Shaping a nanobody against an MHC class I antigen

The target is a protein annotated as an MHC class I antigen from Dolichocephalovirinae. Its sequence, which may cover just one domain, is: MYSGPLRISEGERFALDSYGNGAAYTFRDKTGKESVWMQDDDASAFRETYDALQTLLPSFGPDEILGILWNDHDYGAAASPDADA

The site of interest is mostly helical, with some loop residues, and lies in the latter half of the chain. The binder is a nanobody with three binding loops, CDR1, CDR2 and CDR3, and it starts as: DVQLVESGGGLVQPGGSLRLSCAASGFLFFTNGMGWFRQAPGKEREFIGAILAVGDRTYYADSEQGRFTISRDNSKNTLYLQMNSLRPEDTAVYYCAKLSRPRGRVSSPSNYSYWGQGTLVTVSS

In silico complex, binder last:
Amino acid sequence: MYSGPLRISEGERFALDSYGNGAAYTFRDKTGKESVWMQDDDASAFRETYDALQTLLPSFGPDEILGILWNDHDYGAAASPDADA
Amino acid sequence: DVQLVESGGGLVQPGGSLRLSCAASGFLFFTNGMGWFRQAPGKEREFIGAILAVGDRTYYADSEQGRFTISRDNSKNTLYLQMNSLRPEDTAVYYCAKLSRPRGRVSSPSNYSYWGQGTLVTVSS
Repeated sequence: MYSGPLRISEGERFALDSYGNGAAYTFRDKTGKESVWMQDDDASAFRETYDALQTLLPSFGPDEILGILWNDHDYGAAASPDADA
Repeated sequence: DVQLVESGGGLVQPGGSLRLSCAASGFLFFTNGMGWFRQAPGKEREFIGAILAVGDRTYYADSEQGRFTISRDNSKNTLYLQMNSLRPEDTAVYYCAKLSRPRGRVSSPSNYSYWGQGTLVTVSS
């Protein structure tokens, strides 16, 4: 199992947790009570896109950046209901 | 709404060159990966290549063997496919596509959430 979590980004709606120094992530919609688990190659691909967005949009806050990922990059389409929600 | 419109197709002689364009709107173009595919009559849609947002990193299908180059101009929201040394076997409808979240191979059509209408390329004498 991975160490963590470490909360690396959070807004009013979305949150992002890292596990095992980036070996996995949980990307959460706190309002919708849904999340996406990503590990290994999926985690690497996600992190590259996340880092690129922060570089391209340095003035955007967490919900704006995470919202682009959730909606424009379709991470929300892969989400599952939170367990113990 | 996401919209992708290919252009630049037409009739070209074997050995010739052609540049296709894909005008994109309705999303943040420069933050998204994009791909090119083609489909000849009676065949499945075939992956040509993709370009990712990070560092404009490109991937190409082995079958095109260096004849095609993918690029983009983020200031114009436009994706390009430069095709050189064209052969009759390159005759197909060419499609651009917007990459969904990265999963598995970028060569799989199921990883693309939006597609253009296509532009016909005919390579013939």

All structures and binding outcomes here come from computational prediction, and none is measured. Residues are numbered sequentially along each chain, without an antibody numbering scheme. Each mutant is made from and compared with the best design so far, called the parent sequence.

Is a mutant with L to V at position 28 and K to Q at position 98 worth synthesizing for tighter binding? No, it is predicted to bind worse. The mutations shorten a nonpolar side chain in CDR1 and remove a positive charge from CDR3. Neither the starting design nor the mutant can be placed reliably on the target, so contacts cannot explain the result.

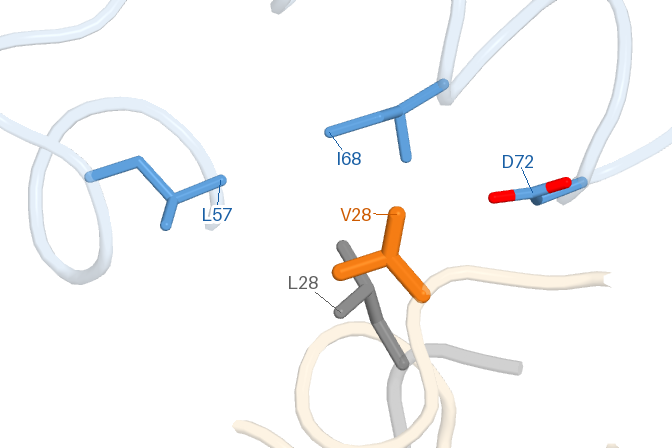
L to V at position 28 near target L57, I68 and D72, with the old side chain gray, the new one orange and target residues blue. Each close-up shows one of several predicted models, with close polar atoms joined by dashes; the text counts only contacts that most of the models share.

Does F to A at position 30 retain, exceed or fall short of the binding of the parent sequence? It falls short in the prediction. An aromatic side chain in CDR1 shrinks to a methyl group, but with the binding arrangement uncertain before and after, the cause stays open.

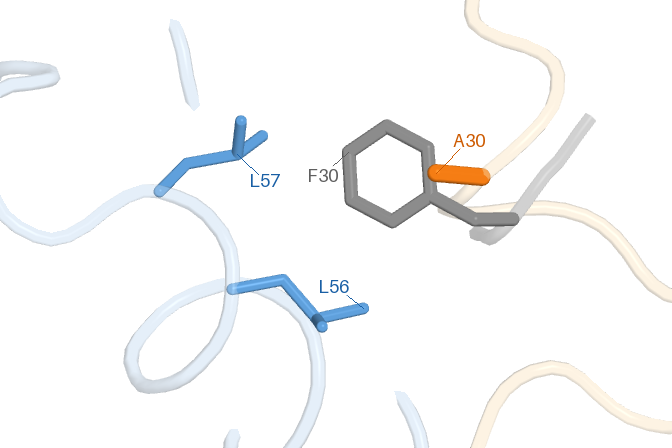
F to A at position 30, with target L56 and L57.

Is N to V at position 32 likely to hurt the interaction? No, it is predicted to help. The nanobody now settles into a definite position, with its V32 in CDR1 resting against target D72. Valine is close to asparagine in size but nonpolar and branched, which suggests that a compact hydrophobic group fits here. This mutant becomes the parent sequence.

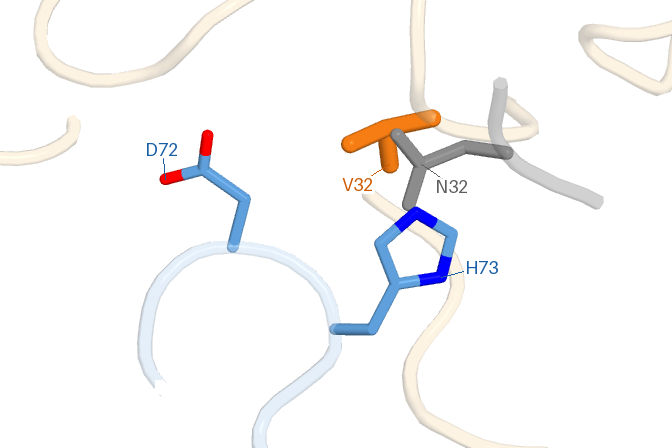
N to V at position 32, with target D72 and H73.

Say we engineer G to Y at position 104: gain, loss or no real change in binding? A predicted loss. Binder G104, in CDR3, has no consistent contact with the target, yet with tyrosine the complex becomes uncertain. No lost contact accounts for this. The loop may need glycine's flexibility, or may lack room for a ring.

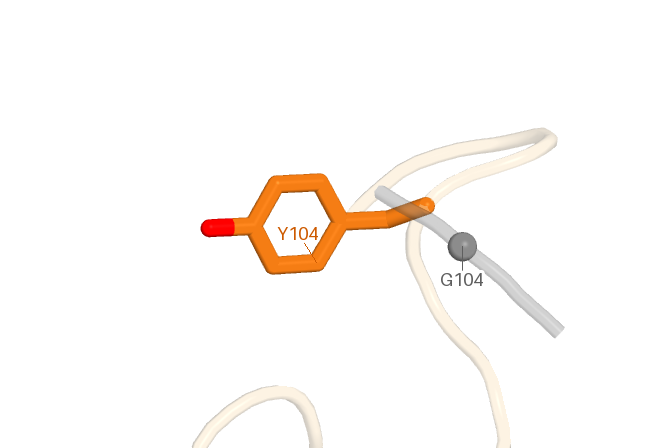
G to Y at position 104, with no target residue close enough to draw.

Is K to Y at position 98 worth making if the goal is tighter binding? No, it is expected to bind far worse. In the parent sequence, K98 of CDR3 forms a salt bridge with target D74 and a hydrogen bond to the backbone of target D72. The mutant has no dependable placement. Tyrosine can donate a hydrogen bond, but it lacks the positive charge that probably suits this acidic stretch.

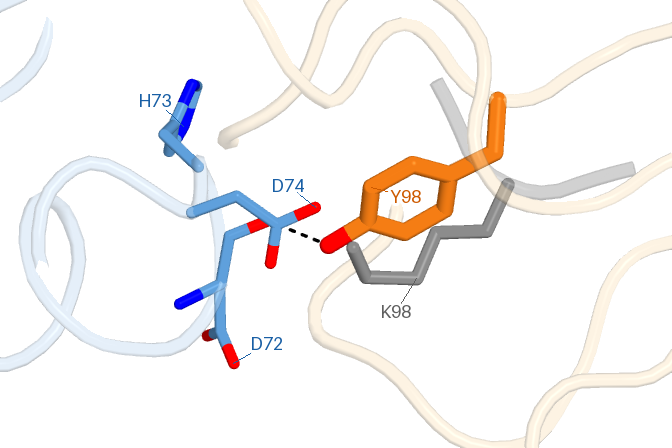
K to Y at position 98, with target D72, H73 and D74.

Does V to W at position 32 match, beat or trail the parent sequence? Its predicted binding trails. Binder V32 lies against target D72, whereas tryptophan leaves the nanobody without a clear docking position. Both are hydrophobic, so the likely trouble is the bulk of the double ring.

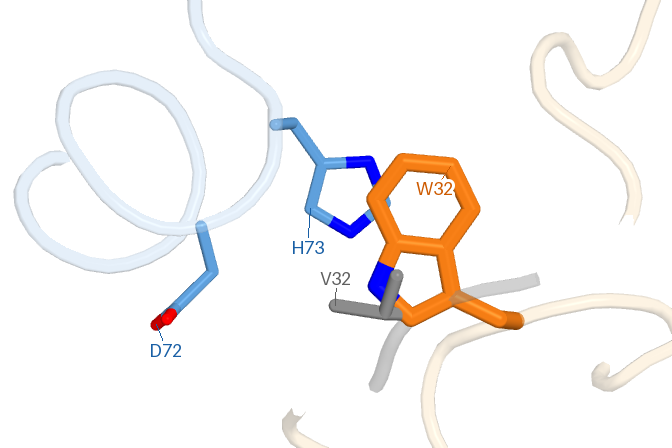
V to W at position 32, with target D72 and H73.

Would A to F at position 53 harm the interaction? No, it is predicted to help greatly. The alanine in CDR2 makes no lasting contact, while the phenylalanine reaches target T49, A52, L53, L56 and H73. Apart from the histidine, these form a largely nonpolar helix face, and covering it with a broad ring plausibly explains the gain. The mutation joins V32 in the parent sequence.

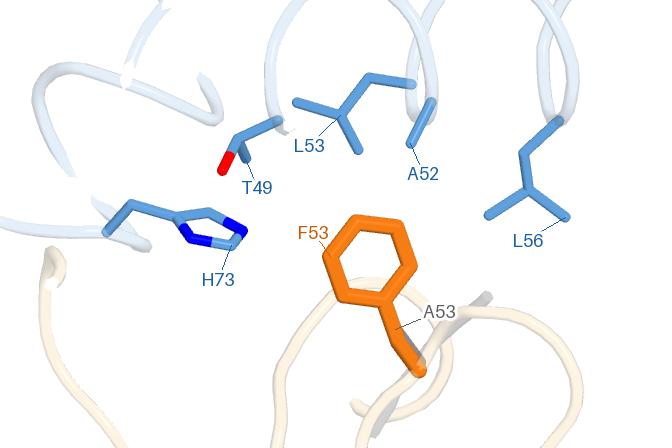
A to F at position 53, with target T49, A52, L53, L56 and H73.

Suppose we combine V to L at position 32 with S to H at position 113: gain, loss or little change? A large predicted loss. In the parent sequence, V32 now only grazes target D72 and H73, and S113 in CDR3 hydrogen bonds to target D74. The mutant cannot be positioned with confidence. Both new side chains are larger and might crowd the interface, but their effects cannot be separated.

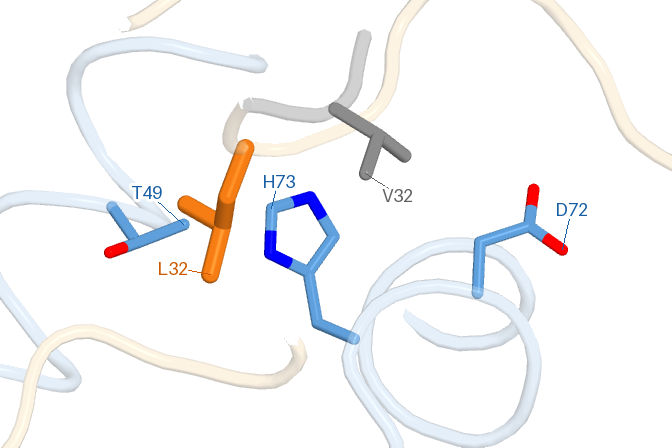
V to L at position 32, with the mutant overlaid on the earlier design's pose beside target T49, D72 and H73.

Does K to N at position 98 merit synthesis as a tighter binder? No, its computed binding is far worse. The lysine's links to target D74 and the D72 backbone give way to an ill-defined complex. Asparagine is polar but short and neutral. Taken with the tyrosine mutant, this suggests that the position needs a positive charge on a long, flexible arm.

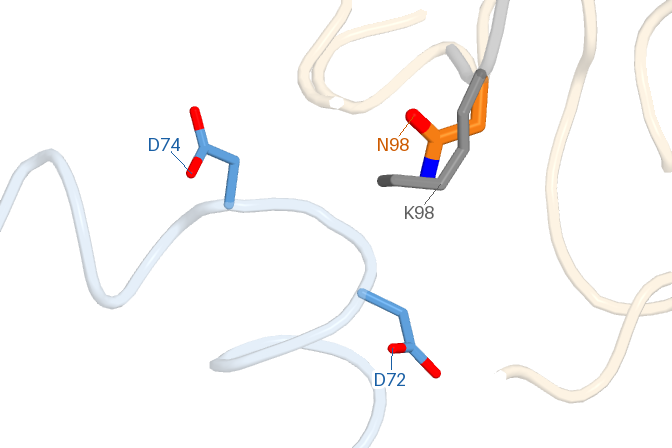
K to N at position 98, with target D72 and D74.

With L to I at position 28 and F to R at position 30, does binding retain, exceed or fall short of that of the parent sequence? It is predicted to exceed it. Binder I28 does what leucine did, leaning on target I68 and hydrogen bonding through its own backbone to target D72. Binder F30 sat against target L56 and L57, while R30 only brushes these and target F60.

The contacts do not explain the gain. Arginine may suit the target's overall negative charge, but neither mutation is tested alone. Both are carried into the parent sequence.

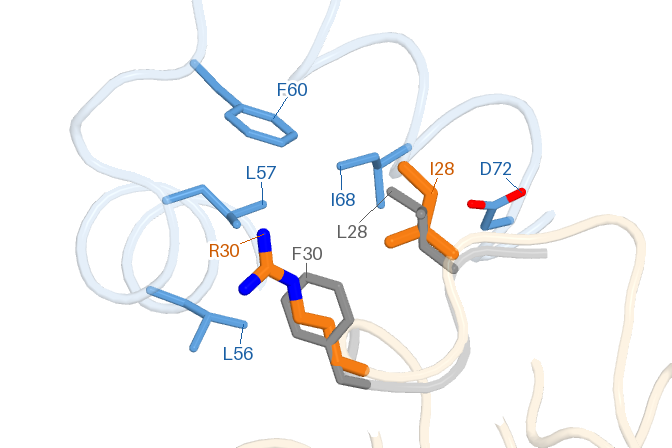
L to I at position 28 and F to R at position 30, with target L56, L57, F60, I68 and D72.

Is R to N at position 101 likely to weaken the interaction? Yes, severely, according to the prediction. Binder R101 in CDR3 makes a backbone-to-backbone hydrogen bond with target H73, bonds to the backbone of target D74 and lies against target Y75. Asparagine merely skims target H73 and D74.

Other contacts go too: binder F27 and I28 lose their respective packing and hydrogen bond with target D72, and binder K98 loses its salt bridge to target D74. The long arginine therefore seems to steady the neighboring interface as well.

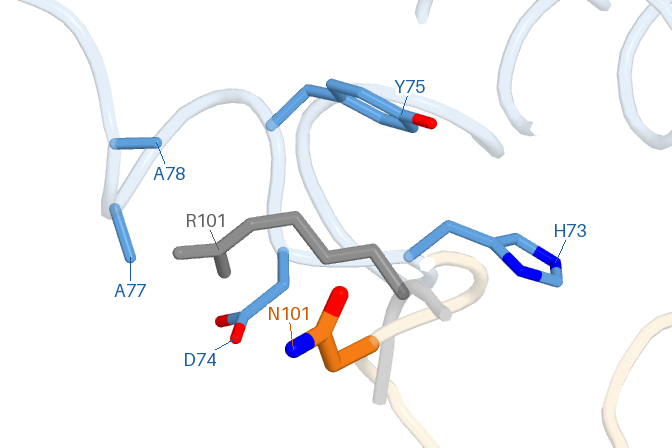
R to N at position 101, with target H73, D74, Y75, A77 and A78.

Say we introduce V to R at position 32 and S to G at position 113: does binding rise, fall or hold? It is predicted to fall sharply. In the current parent sequence, V32 fits against target D72 and H73, and S113 hydrogen bonds to target D74. No convincing complex emerges for the mutant. Arginine may be too long despite the nearby acids, and glycine has no hydroxyl to offer, so either or both could be responsible.

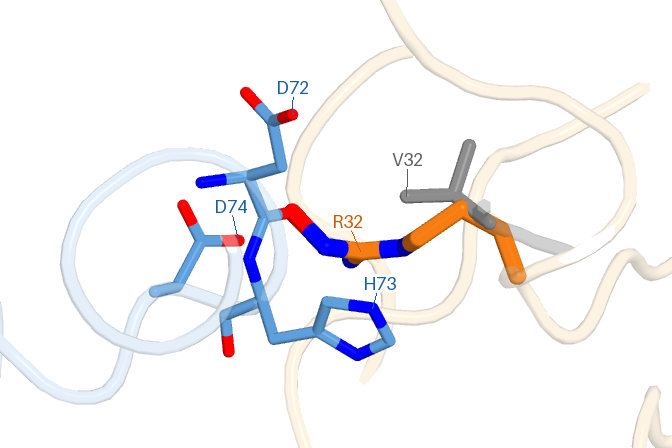
V to R at position 32, with target D72, H73 and D74.

Is V to E at position 32 worth synthesizing for a tighter grip? No, it is modelled as binding far worse. Valine's fit against target D72 and H73 is replaced by an unresolved arrangement. Glutamate would bring a longer, negatively charged side chain next to target D72, so repulsion and the cost of burying a charge are plausible causes.

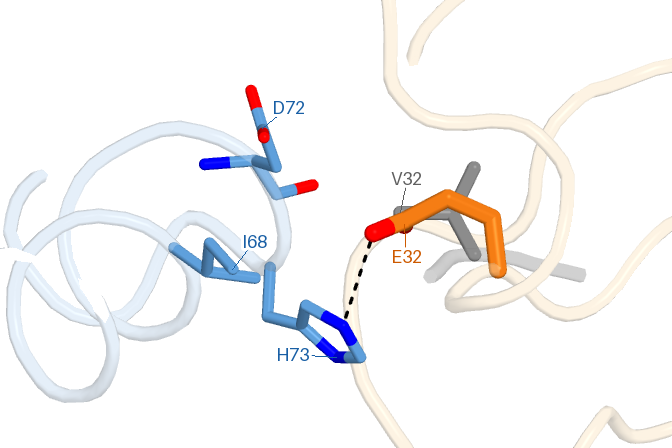
V to E at position 32, with target I68, D72 and H73.

Does F to R at position 27 equal, surpass or fall below the parent sequence? Its predicted binding falls below. Binder F27 in CDR1 rests on target D72, but arginine finds no stable partner, and the backbone hydrogen bond from binder I28 to target D72 also disappears. The ring may help hold this part of the loop in place. A positive charge near an acid does not guarantee a salt bridge.

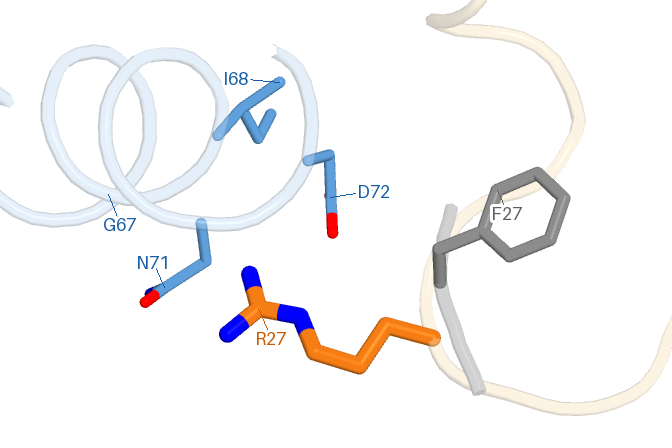
F to R at position 27, with target G67, I68, N71 and D72.

Would F to E at position 27 together with F to M at position 53 hurt the interaction? Yes, the predicted damage is large. The mutations remove the binder's F27 ring from target D72 and its F53 ring from the helix face and target H73, and the nanobody's placement becomes unreliable. Glutamate may repel the aspartate, and methionine may cover the helix less well, but the blame cannot be divided.

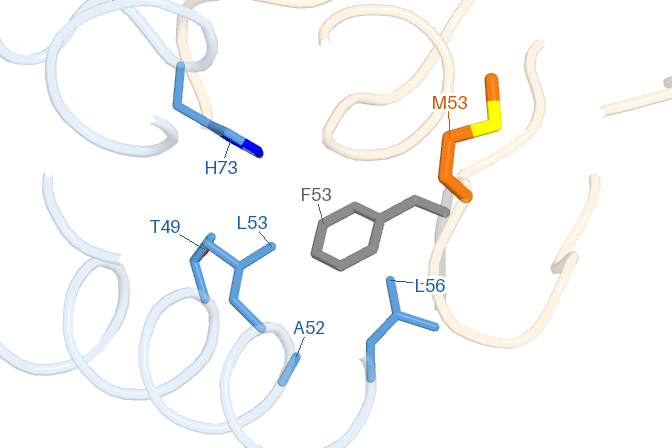
F to M at position 53, with the mutant overlaid on the earlier design's pose beside target T49, A52, L53, L56 and H73.

Suppose we make T to S at position 31: gain, loss or no real change? No real change is predicted. Binder T31 in CDR1 nestles against target L53 and I68, and its backbone hydrogen bonds to target H73. Serine keeps the bond and gives up the packing, which suggests that threonine's extra methyl group adds little. The parent sequence keeps T31.

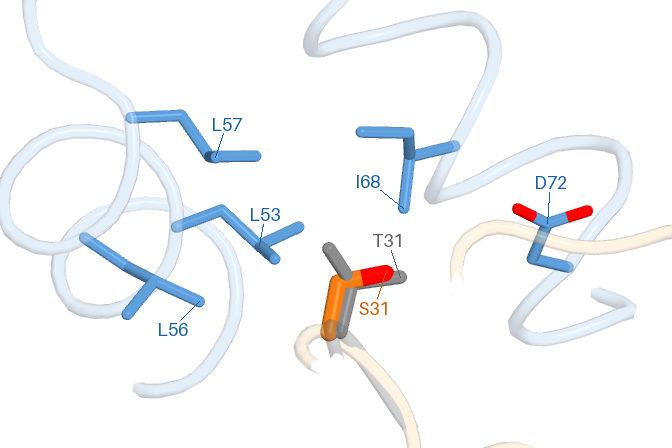
T to S at position 31, with target L53, L56, L57, I68 and D72.

Is F to L at position 53 worth making for tighter binding? No, it is expected to bind worse. Where the binder's phenylalanine spans target T49, A52, L53, L56 and H73, leucine keeps only target A52. Together with the earlier alanine, this suggests that being hydrophobic is not enough and that the breadth of the ring matters. Phenylalanine stays.

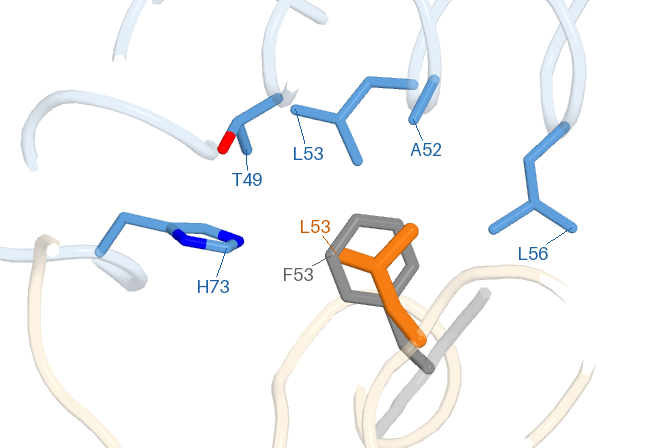
F to L at position 53, with target T49, A52, L53, L56 and H73.

The best design overall carries L to I at position 28, F to R at position 30, N to V at position 32 and A to F at position 53. It is predicted to bind far better than the starting design, though confidence in its modelled interface is only moderate. Its sequence is: DVQLVESGGGLVQPGGSLRLSCAASGFIFRTVGMGWFRQAPGKEREFIGAILFVGDRTYYADSEQGRFTISRDNSKNTLYLQMNSLRPEDTAVYYCAKLSRPRGRVSSPSNYSYWGQGTLVTVSS

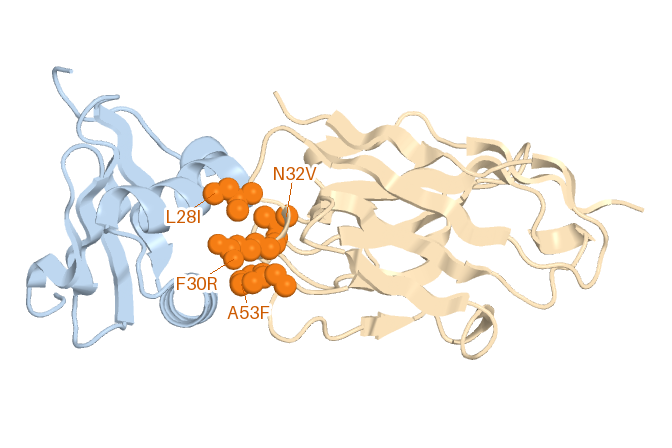
The whole final complex, with the target pale blue, the binder pale orange and the side chains that differ from the start as orange spheres.

The predictions favor a binder that engages both the target's nonpolar helix face, from T49 to L56, and its acidic stretch, from D72 to Y75. For the helix face, they favor a broad aromatic ring at binder position 53. For the acidic stretch, they favor a compact valine at binder position 32, a lysine at 98 to pair with target D74, an arginine at 101 to bond with the target backbone and lie against target Y75, and a phenylalanine at 27 to rest on target D72.

Binder S100 and S113 add hydrogen bonds to target D74, and binder P102 meets target A45, though none is tested alone. Binder positions 28 and 31 supply backbone hydrogen bonds that survive conservative mutations, and I28 and R30 are supported only as a pair. The predictions argue against a bulky or acidic side chain at binder position 32, a smaller one at 53, neutral replacements at 98 or 101, arginine at 27 and tyrosine in place of the glycine at 104.